Student: What surface of the target does the binder cover?

Tutor: The target is a PTS EIIA type-2 domain-containing protein from unclassified Elusimicrobiota. The site spans helices, a short stretch of strand and nearby loops.

Student: Here is the target sequence: MIRQSDGVSLSAIINPESIIFLEGRLSKEEVVRQLTEKILPAVSGVISRKALFDRVAEVEKLNPVLESGFYIPHAKFPDLDGFHAVLGITPEGFPDAATGLTVKAVLLLLSPHKPEFFQRHLNMLSLLSQTFQPEFIERLAALKDPAEVYALIQSK

And here is the starting minibinder, of 81 residues: QEEEEEEEEEEKKERYKKLYKLFQRFIRQLEKEDGGEEGVEEEMERFGRFLERVYEIYGMDEEFEERFMNAFFKVLLRRRR

Modelled complex:
């Protein structure tokens, strides 16, 4: 378990309102689009809809699915002053062509694009990567609502 | 003009080569030390400082930052298996 004295923690960015279950057979692109729609209200005061969707689409091409099957599309914006995230759980999963893995958890992360946040951004991605291992993702995918997901994440 | 576009592309490629060599040096220095669970936070801090230095020297280059970050995480995970 990684401890961070700089105030980087999962409970700081993940709460029941930022967790969504995505049912059915969805493509990777559709999952990311729905997460982007979900996060938009939290950042719309400083990021336009067009800028958000365009940038997320760009980083989607750059961010690989992790060996664990977890996917963290992440984008940086100069006008943000804090981290924002939305966690999507896809119980049926979707295939990732590049890795051959089935993805059942996706977290969209928006970070400030400022030098003082470079270390915190890296720490957040590391924490997410270490937390969302395959067996944990399977446990999350078996749950039925965001409150259960949040409670399980808090127990980590 | 075409000449200006070619010069910009060549400068970008040359800058990328320099950044990549710096990243390779950083990775080699990292690999000289034993990795472990206790070393993860230290390695993350060293990489964070590497990115800050790249920013200071070359400015905001988000594509290269993302590529180096992805490569670094692959190395980090590989060293801990």
């Amino acid at each position: 378990m990684i401890r961070q004295s700089d105030g980087v923690s999962l409970s700081a960015i993940i709460n029941p309102e930022s967790i969504i279950f995505l049912e059915g057979r969805l493509s990777k692109e559709e999952v990311v689009r729905q997460l982007t729609e979900k996060i938009l209200p939290a950042v719309s005061g400083v990021i336009s809809r067009k800028a958000l969707f365009d940038r997320v689409a760009e980083v989607e091409k750059l961010n690989p699915v992790l060996e664990s099957g977890f996917y963290i599309p992440h984008a940086k914006f100069p006008d943000l002053d804090g981290f924002h995230a939305v966690l999507g759980i896809t119980p049926e999963g979707f295939p990732d062509a590049a890795t051959g893995l089935t993805v059942k958890a996706v977290l969209l992360l928006l970070s400030p694009h400022k030098p003082e946040f470079f270390q915190r951004h890296l720490n957040m991605l590391s924490l997410l990567s270490q937390t969302f291992q395959p067996e944990f993702i399977e446990r999350l995918a078996a749950l039925k609502d965001p409150a259960e997901v949040y409670a399980l994440i808090q127990s980590k | 003009q075409e000449e200006e576009e070619e010069e910009e592309e060549e400068e970008k490629k040359e800058r990328y080569k320099k950044l990549y060599k710096l990243f390779q040096r950083f990775i080699r220095q990292l690999e000289k030390e034993d990795g472990g669970e206790e070393g993860v936070e230290e390695e993350m801090e060293r990489f964070g400082r590497f990115l800050e230095r790249v920013y200071e020297i070359y400015g905001m280059d988000e594509e290269f930052e993302e590529r180096f970050m992805n490569a670094f995480f692959k190395v980090l995970l590989r060293r801990r298996r």

Tutor: That design has no reliably predicted pose. Every structure and binding outcome we discuss is computed, not measured.

Student: Each step mutates the parent sequence, the best binder so far. How does G48L+R81Y compare with it?

Tutor: It is predicted to bind worse. Leucine adds bulk to the binder's helix 2, and tyrosine removes a charge from its tail. Neither design docks convincingly, so contacts cannot explain the drop.

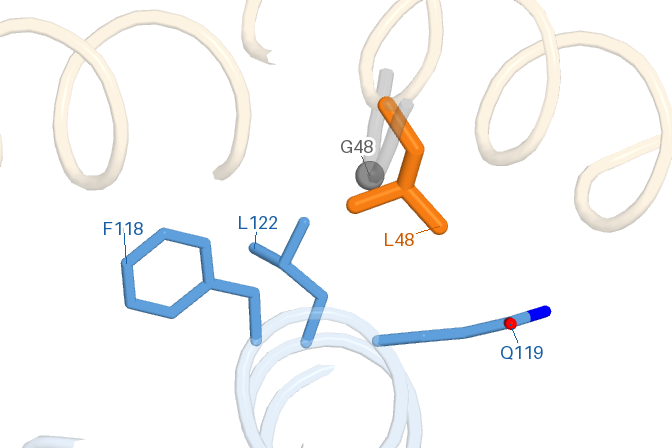
G48L near target F118, Q119 and L122, with the old side chain gray, the new one orange and target residues blue. In every panel, a dashed line is a polar contact in that particular model; a bond that most other predictions lack is treated as absent in the text.

Student: Does R67H hurt binding?

Tutor: No, predicted binding is essentially unchanged. A shorter, mostly neutral side chain in helix 3 leaves the placement uncertain, and the parent stays.

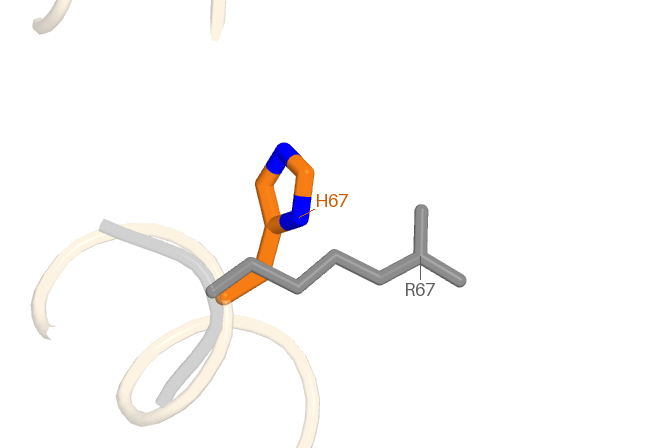
R67H, with no target residue close enough to draw.

Student: Will the target be bound less tightly after L51N+E65R?

Tutor: Yes, less tightly in the prediction. Helix 2 loses a hydrophobic side chain and a charge reverses in helix 3, but without a dependable pose neither can be blamed.

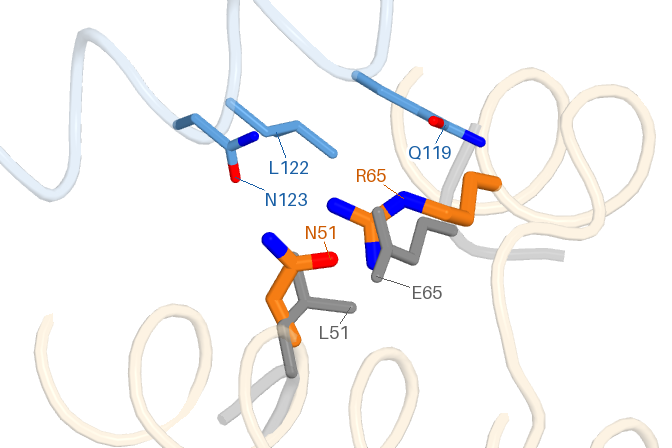
L51N+E65R near target Q119, L122 and N123, with the old binder laid onto the new pose.

Student: Is E45T an improvement?

Tutor: No, computed binding is neither better nor worse. The threonine, in helix 2, only grazes target Q119, and it is not kept.

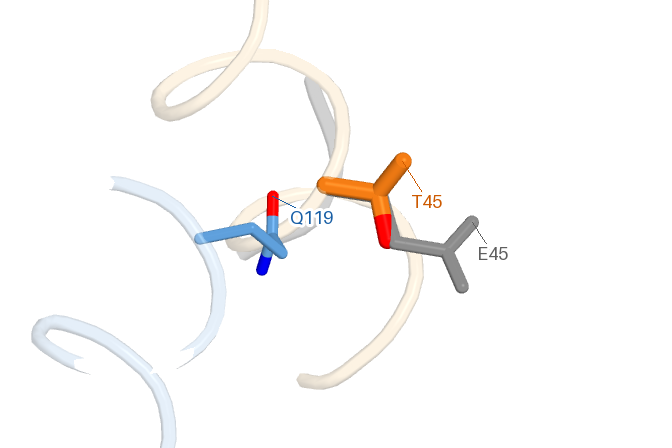
E45T beside target Q119.

Student: How does Y20L+M60L compare with the parent sequence?

Tutor: It is predicted to bind better, and both mutations carry forward. There is now a pose to interpret. Binder L20, in helix 1, has no consistent target contact, while L60, in the loop between helices 2 and 3, brushes target H113. The leucines might help the binder hold a suitable shape, but such sparse contacts don't explain the gain or single out either one.

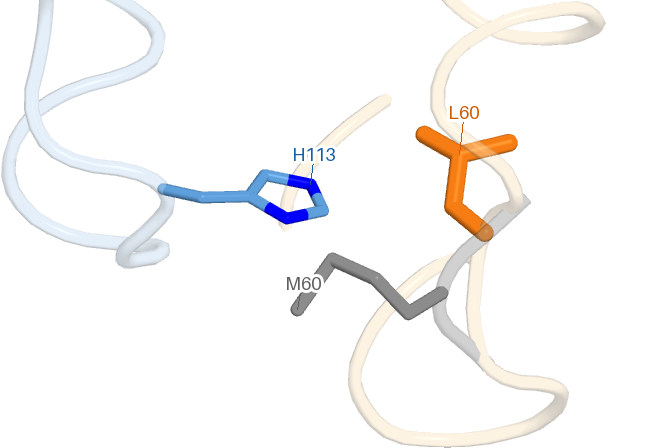
M60L beside target H113.

Student: Does E62D+F73Y hurt binding?

Tutor: Yes, it hurts in the model, and the pose becomes uncertain. Both positions lie in helix 3. In the parent, E62 rests against target R55 and K76, forming a salt bridge with R55, and F73 lies on target L122. Aspartate may fall short of the arginine, or tyrosine's hydroxyl may suit the hydrophobic contact poorly.

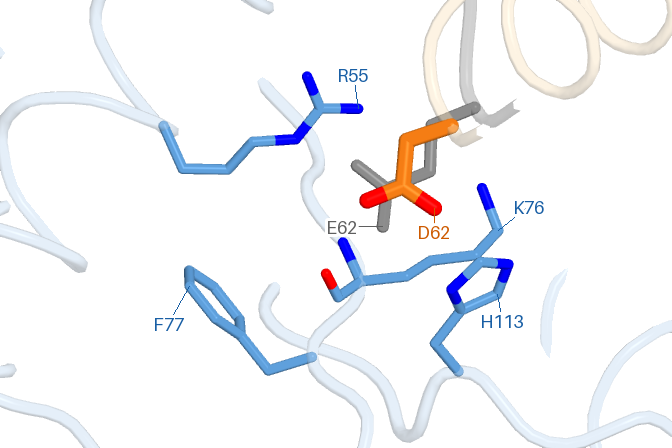
E62D near target R55, K76, F77 and H113.

Student: Will the target be held less tightly after Y55R+E66K?

Tutor: No, about equally tightly by prediction, so the parent stays. Binder Y55, in helix 2, lies against target P115 and F118, whereas arginine hardly reaches F118. In helix 3, E66 hydrogen-bonds to target N63 and H74; lysine still bonds to H74, also engages its backbone, and leans on V59 and L62.

The pose shifts too. The binder picks up contacts with target P64, L125 and Q130, while its E45, E52 and E62 lose theirs with Q119, P115 and R55, respectively. Gains and losses seem to cancel.

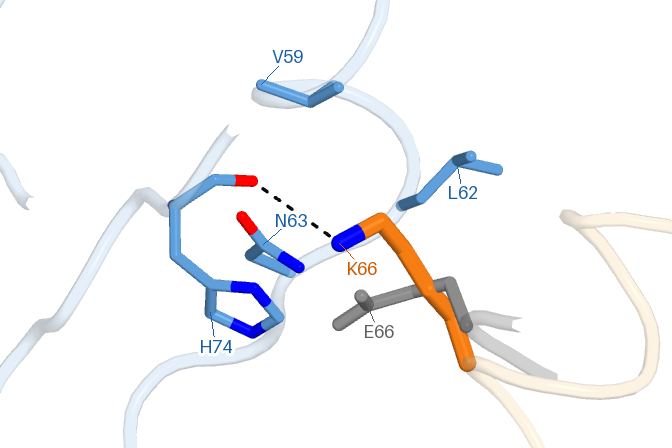
E66K near target V59, L62, N63 and H74.

Student: Does E45D+Y55F improve binding?

Tutor: No, it is a predicted regression, with no trustworthy pose. Shortening binder E45 could weaken its contact with target Q119. Phenylalanine keeps the ring that meets target P115 and F118 but drops the hydroxyl. The two effects cannot be separated.

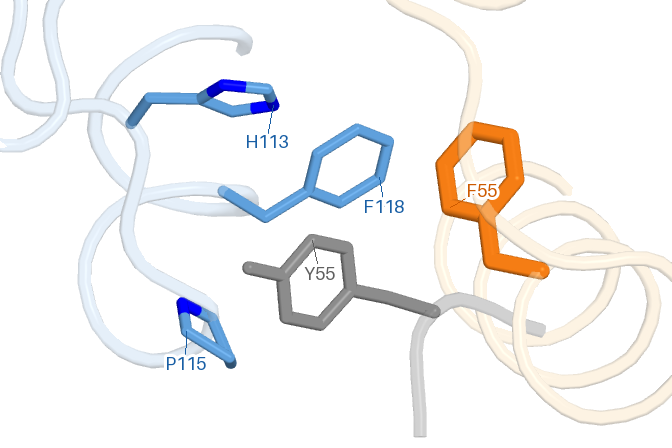
Y55F near target H113, P115 and F118.

Student: How does M44I+E52D compare with the parent?

Tutor: It is expected to bind worse, and docking becomes unreliable. In the parent's helix 2, M44 nestles against target L122, N123 and S126, with a backbone hydrogen bond to Q119, and E52 lies along target P115 and F118. Isoleucine changes the hydrophobic shape, while aspartate shortens the reach and favors helices less. Either could be responsible.

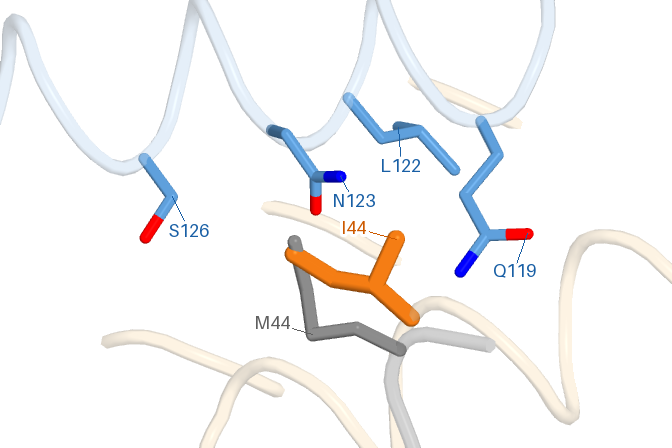
M44I near target Q119, L122, N123 and S126.

Student: Does M44T+G48V hurt?

Tutor: Yes, modelled binding suffers and the pose is no longer clear. Threonine offers target L122 less hydrophobic surface than methionine does. Binder G48 just skims target F118, Q119 and L122, so valine may crowd them. That would fit G48L as well, though neither mutation appears alone.

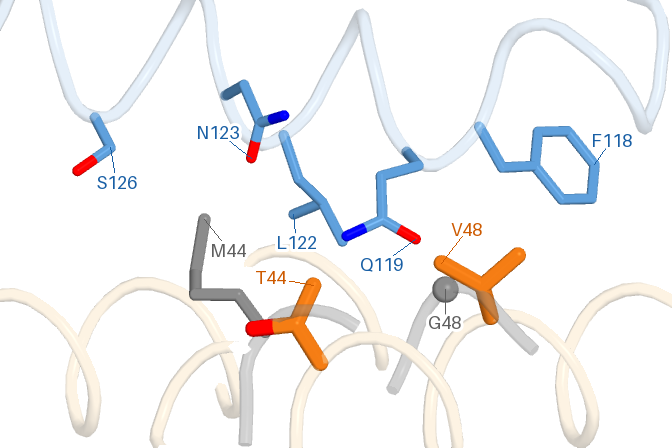
M44T+G48V near target F118, Q119, L122, N123 and S126.

Student: Will binding be less tight after M44H+E45N?

Tutor: Yes, it is predicted to be looser, again without a settled pose. Histidine puts a polar ring where methionine meets target L122, and asparagine shortens and neutralizes the side chain facing target Q119. Lost packing is plausible at either position.

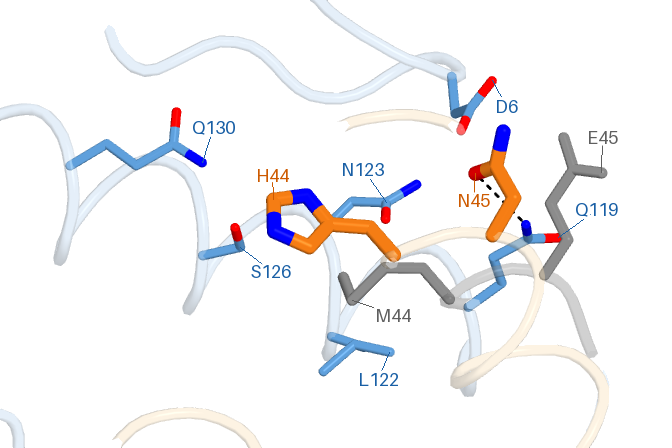
M44H+E45N near target Q119, L122, N123 and S126.

Student: Is Y55W+E62V an improvement?

Tutor: Yes, a predicted improvement, and it becomes the parent sequence. Tryptophan keeps tyrosine's contacts with target P115 and F118, and its broader ring also reaches H113. Valine gives up the salt bridge with target R55 but sits against K76 and H113, with a backbone hydrogen bond to H113.

Nearby, binder L60 gains its own backbone hydrogen bond to H113 and meets F118, and binder E65 settles against H113. The M44 bond to Q119, the E52 contact with P115 and the E66 bond to N63 disappear. A closer fit around H113 seems to outweigh those losses, though the credit belongs to the pair.

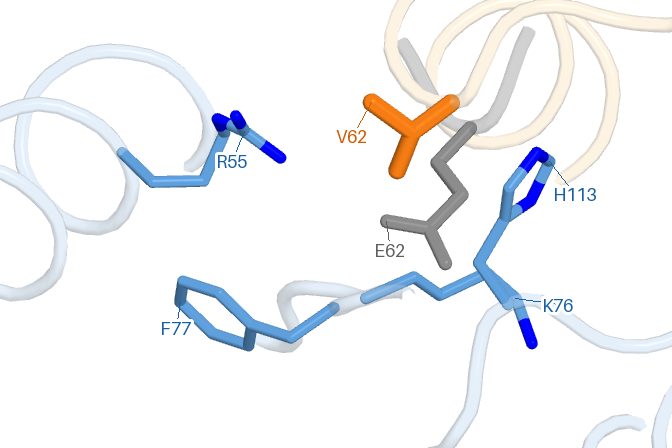
E62V near target R55, K76, F77 and H113, with the old binder laid onto the new pose.

Student: How does E41D+E65K compare with that parent?

Tutor: It is predicted to bind far worse, with no credible pose. Binder E41, in helix 2, has no persistent target contact. E65, however, forms a salt bridge with target K76, hydrogen-bonds to H113 and touches F118. Lysine would put positive charge beside K76, making it the likelier culprit, though it is not isolated.

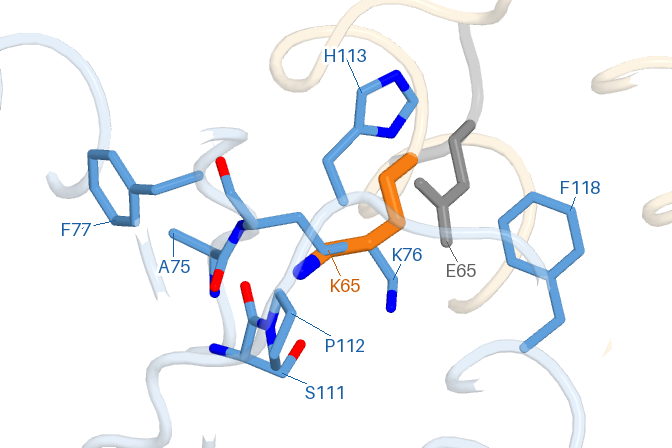
E65K near target K76, H113 and F118, with the variant laid onto the earlier design's pose.

Student: Does W55L+D61Y hurt binding?

Tutor: Yes, severely in the prediction, and the placement becomes doubtful. Leucine probably cannot span target H113, P115 and F118 as tryptophan does. Binder D61 only brushes H113, but a bulky tyrosine could disturb its loop, so either may contribute.

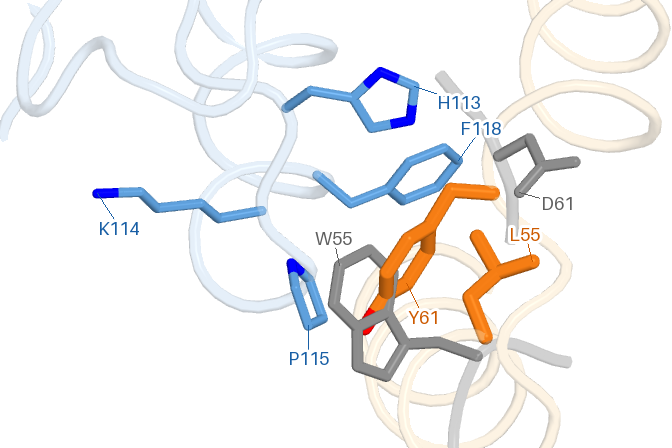
W55L+D61Y near target H113, K114, P115 and F118.

Student: Will the target be bound less tightly after M44I alone?

Tutor: No, it is predicted to be bound far more tightly, and the mutation is kept. In this parent, methionine contacts target L122 and S126; isoleucine contacts Q119, L122 and N123. Its compact, branched shape may seat better on that helix. Elsewhere, binder M69 meets target K76 and binder R81 forms a salt bridge with target E67, while binder F73 leaves target L66.

The earlier drop with M44I+E52D may therefore reflect E52D, or the different parent, which lacked W55 and V62.

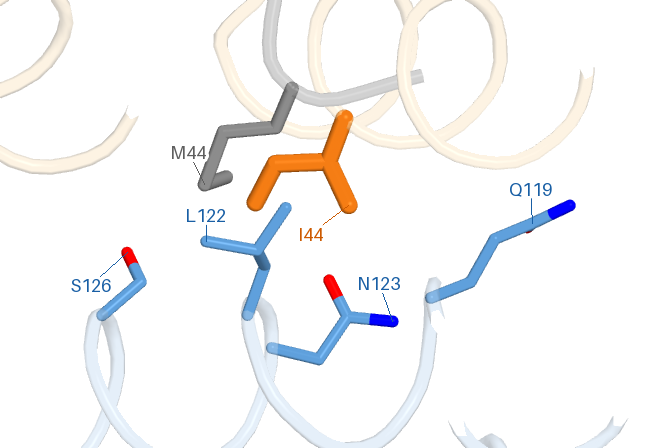
M44I beside target Q119, L122, N123 and S126.

Student: Is E66K by itself an improvement?

Tutor: No, it is a large predicted regression, leaving no convincing pose. Binder E66 now forms a salt bridge with target R55, lies against K76 and hydrogen-bonds to its backbone. Lysine would likely be repelled between those positive side chains. Its earlier tolerance came alongside Y55R, in a shifted pose and with E62 still present, so context seems to matter.

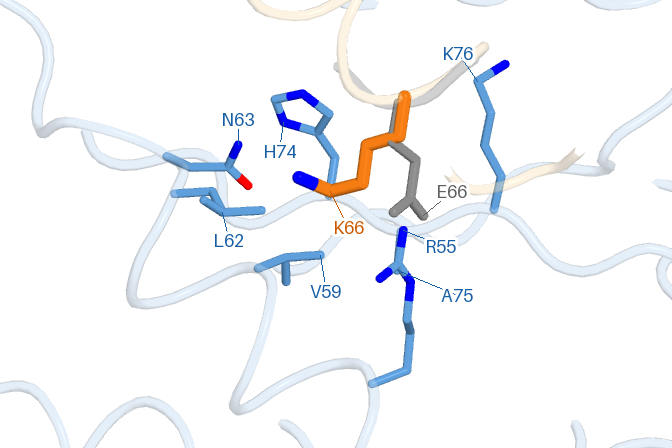
E66K near target R55, N63, H74 and K76.

Student: How does R49W+F72Y compare with the parent?

Tutor: It is predicted to bind worse. At position 49 in helix 2, tryptophan only skims target Q119, as arginine does. At 72 in helix 3, tyrosine rests on target L122, as phenylalanine does. These unchanged contacts don't explain the loss.

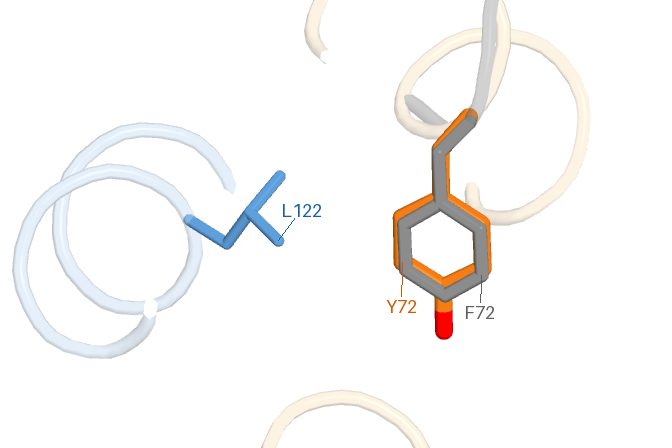
F72Y beside target L122.

Student: Which design is best overall?

Tutor: The one carrying Y20L+M44I+Y55W+M60L+E62V. It has a confidently modelled interface and is predicted to bind far better than the start.

Its sequence is: QEEEEEEEEEEKKERYKKLLKLFQRFIRQLEKEDGGEEGVEEEIERFGRFLERVWEIYGLDVEFEERFMNAFFKVLLRRRR

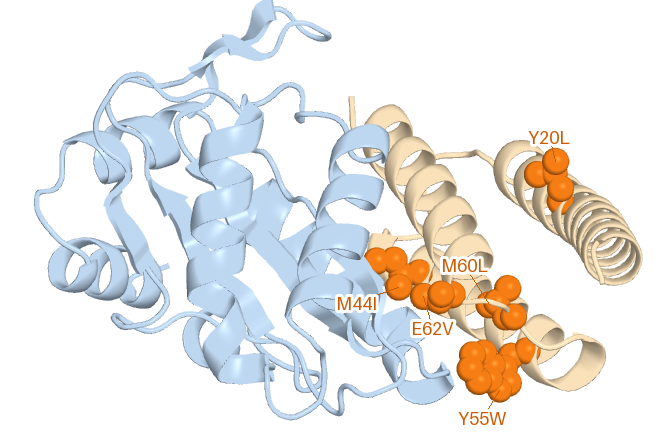
The final complex, with the target pale blue, the binder pale orange and side chains that differ from the start as orange spheres.

Student: So what does this target want from a binder?

Tutor: The predictions favor hydrophobic cover around target F118 and L122. Binder I44 has the clearest support, backed in the model by F47, L51, M69 and F72, with F73 on target L125. Around target H113 and P115, they favor a broad aromatic at binder 55 with L60 and V62, whose backbone hydrogen bonds hold H113.

They also favor glutamates at binder 65 and 66, facing target K76 and R55. Around the edge, binder N70 bonds to target N63 and H74, R80 to S126 and S129, and R81 pairs with E67.

In this pose, they argue against positive charge at binder 66 and probably 65. More tentatively, since the evidence comes from paired mutations, they disfavor polar residues at 44, bulk at 48 and a smaller side chain at 55.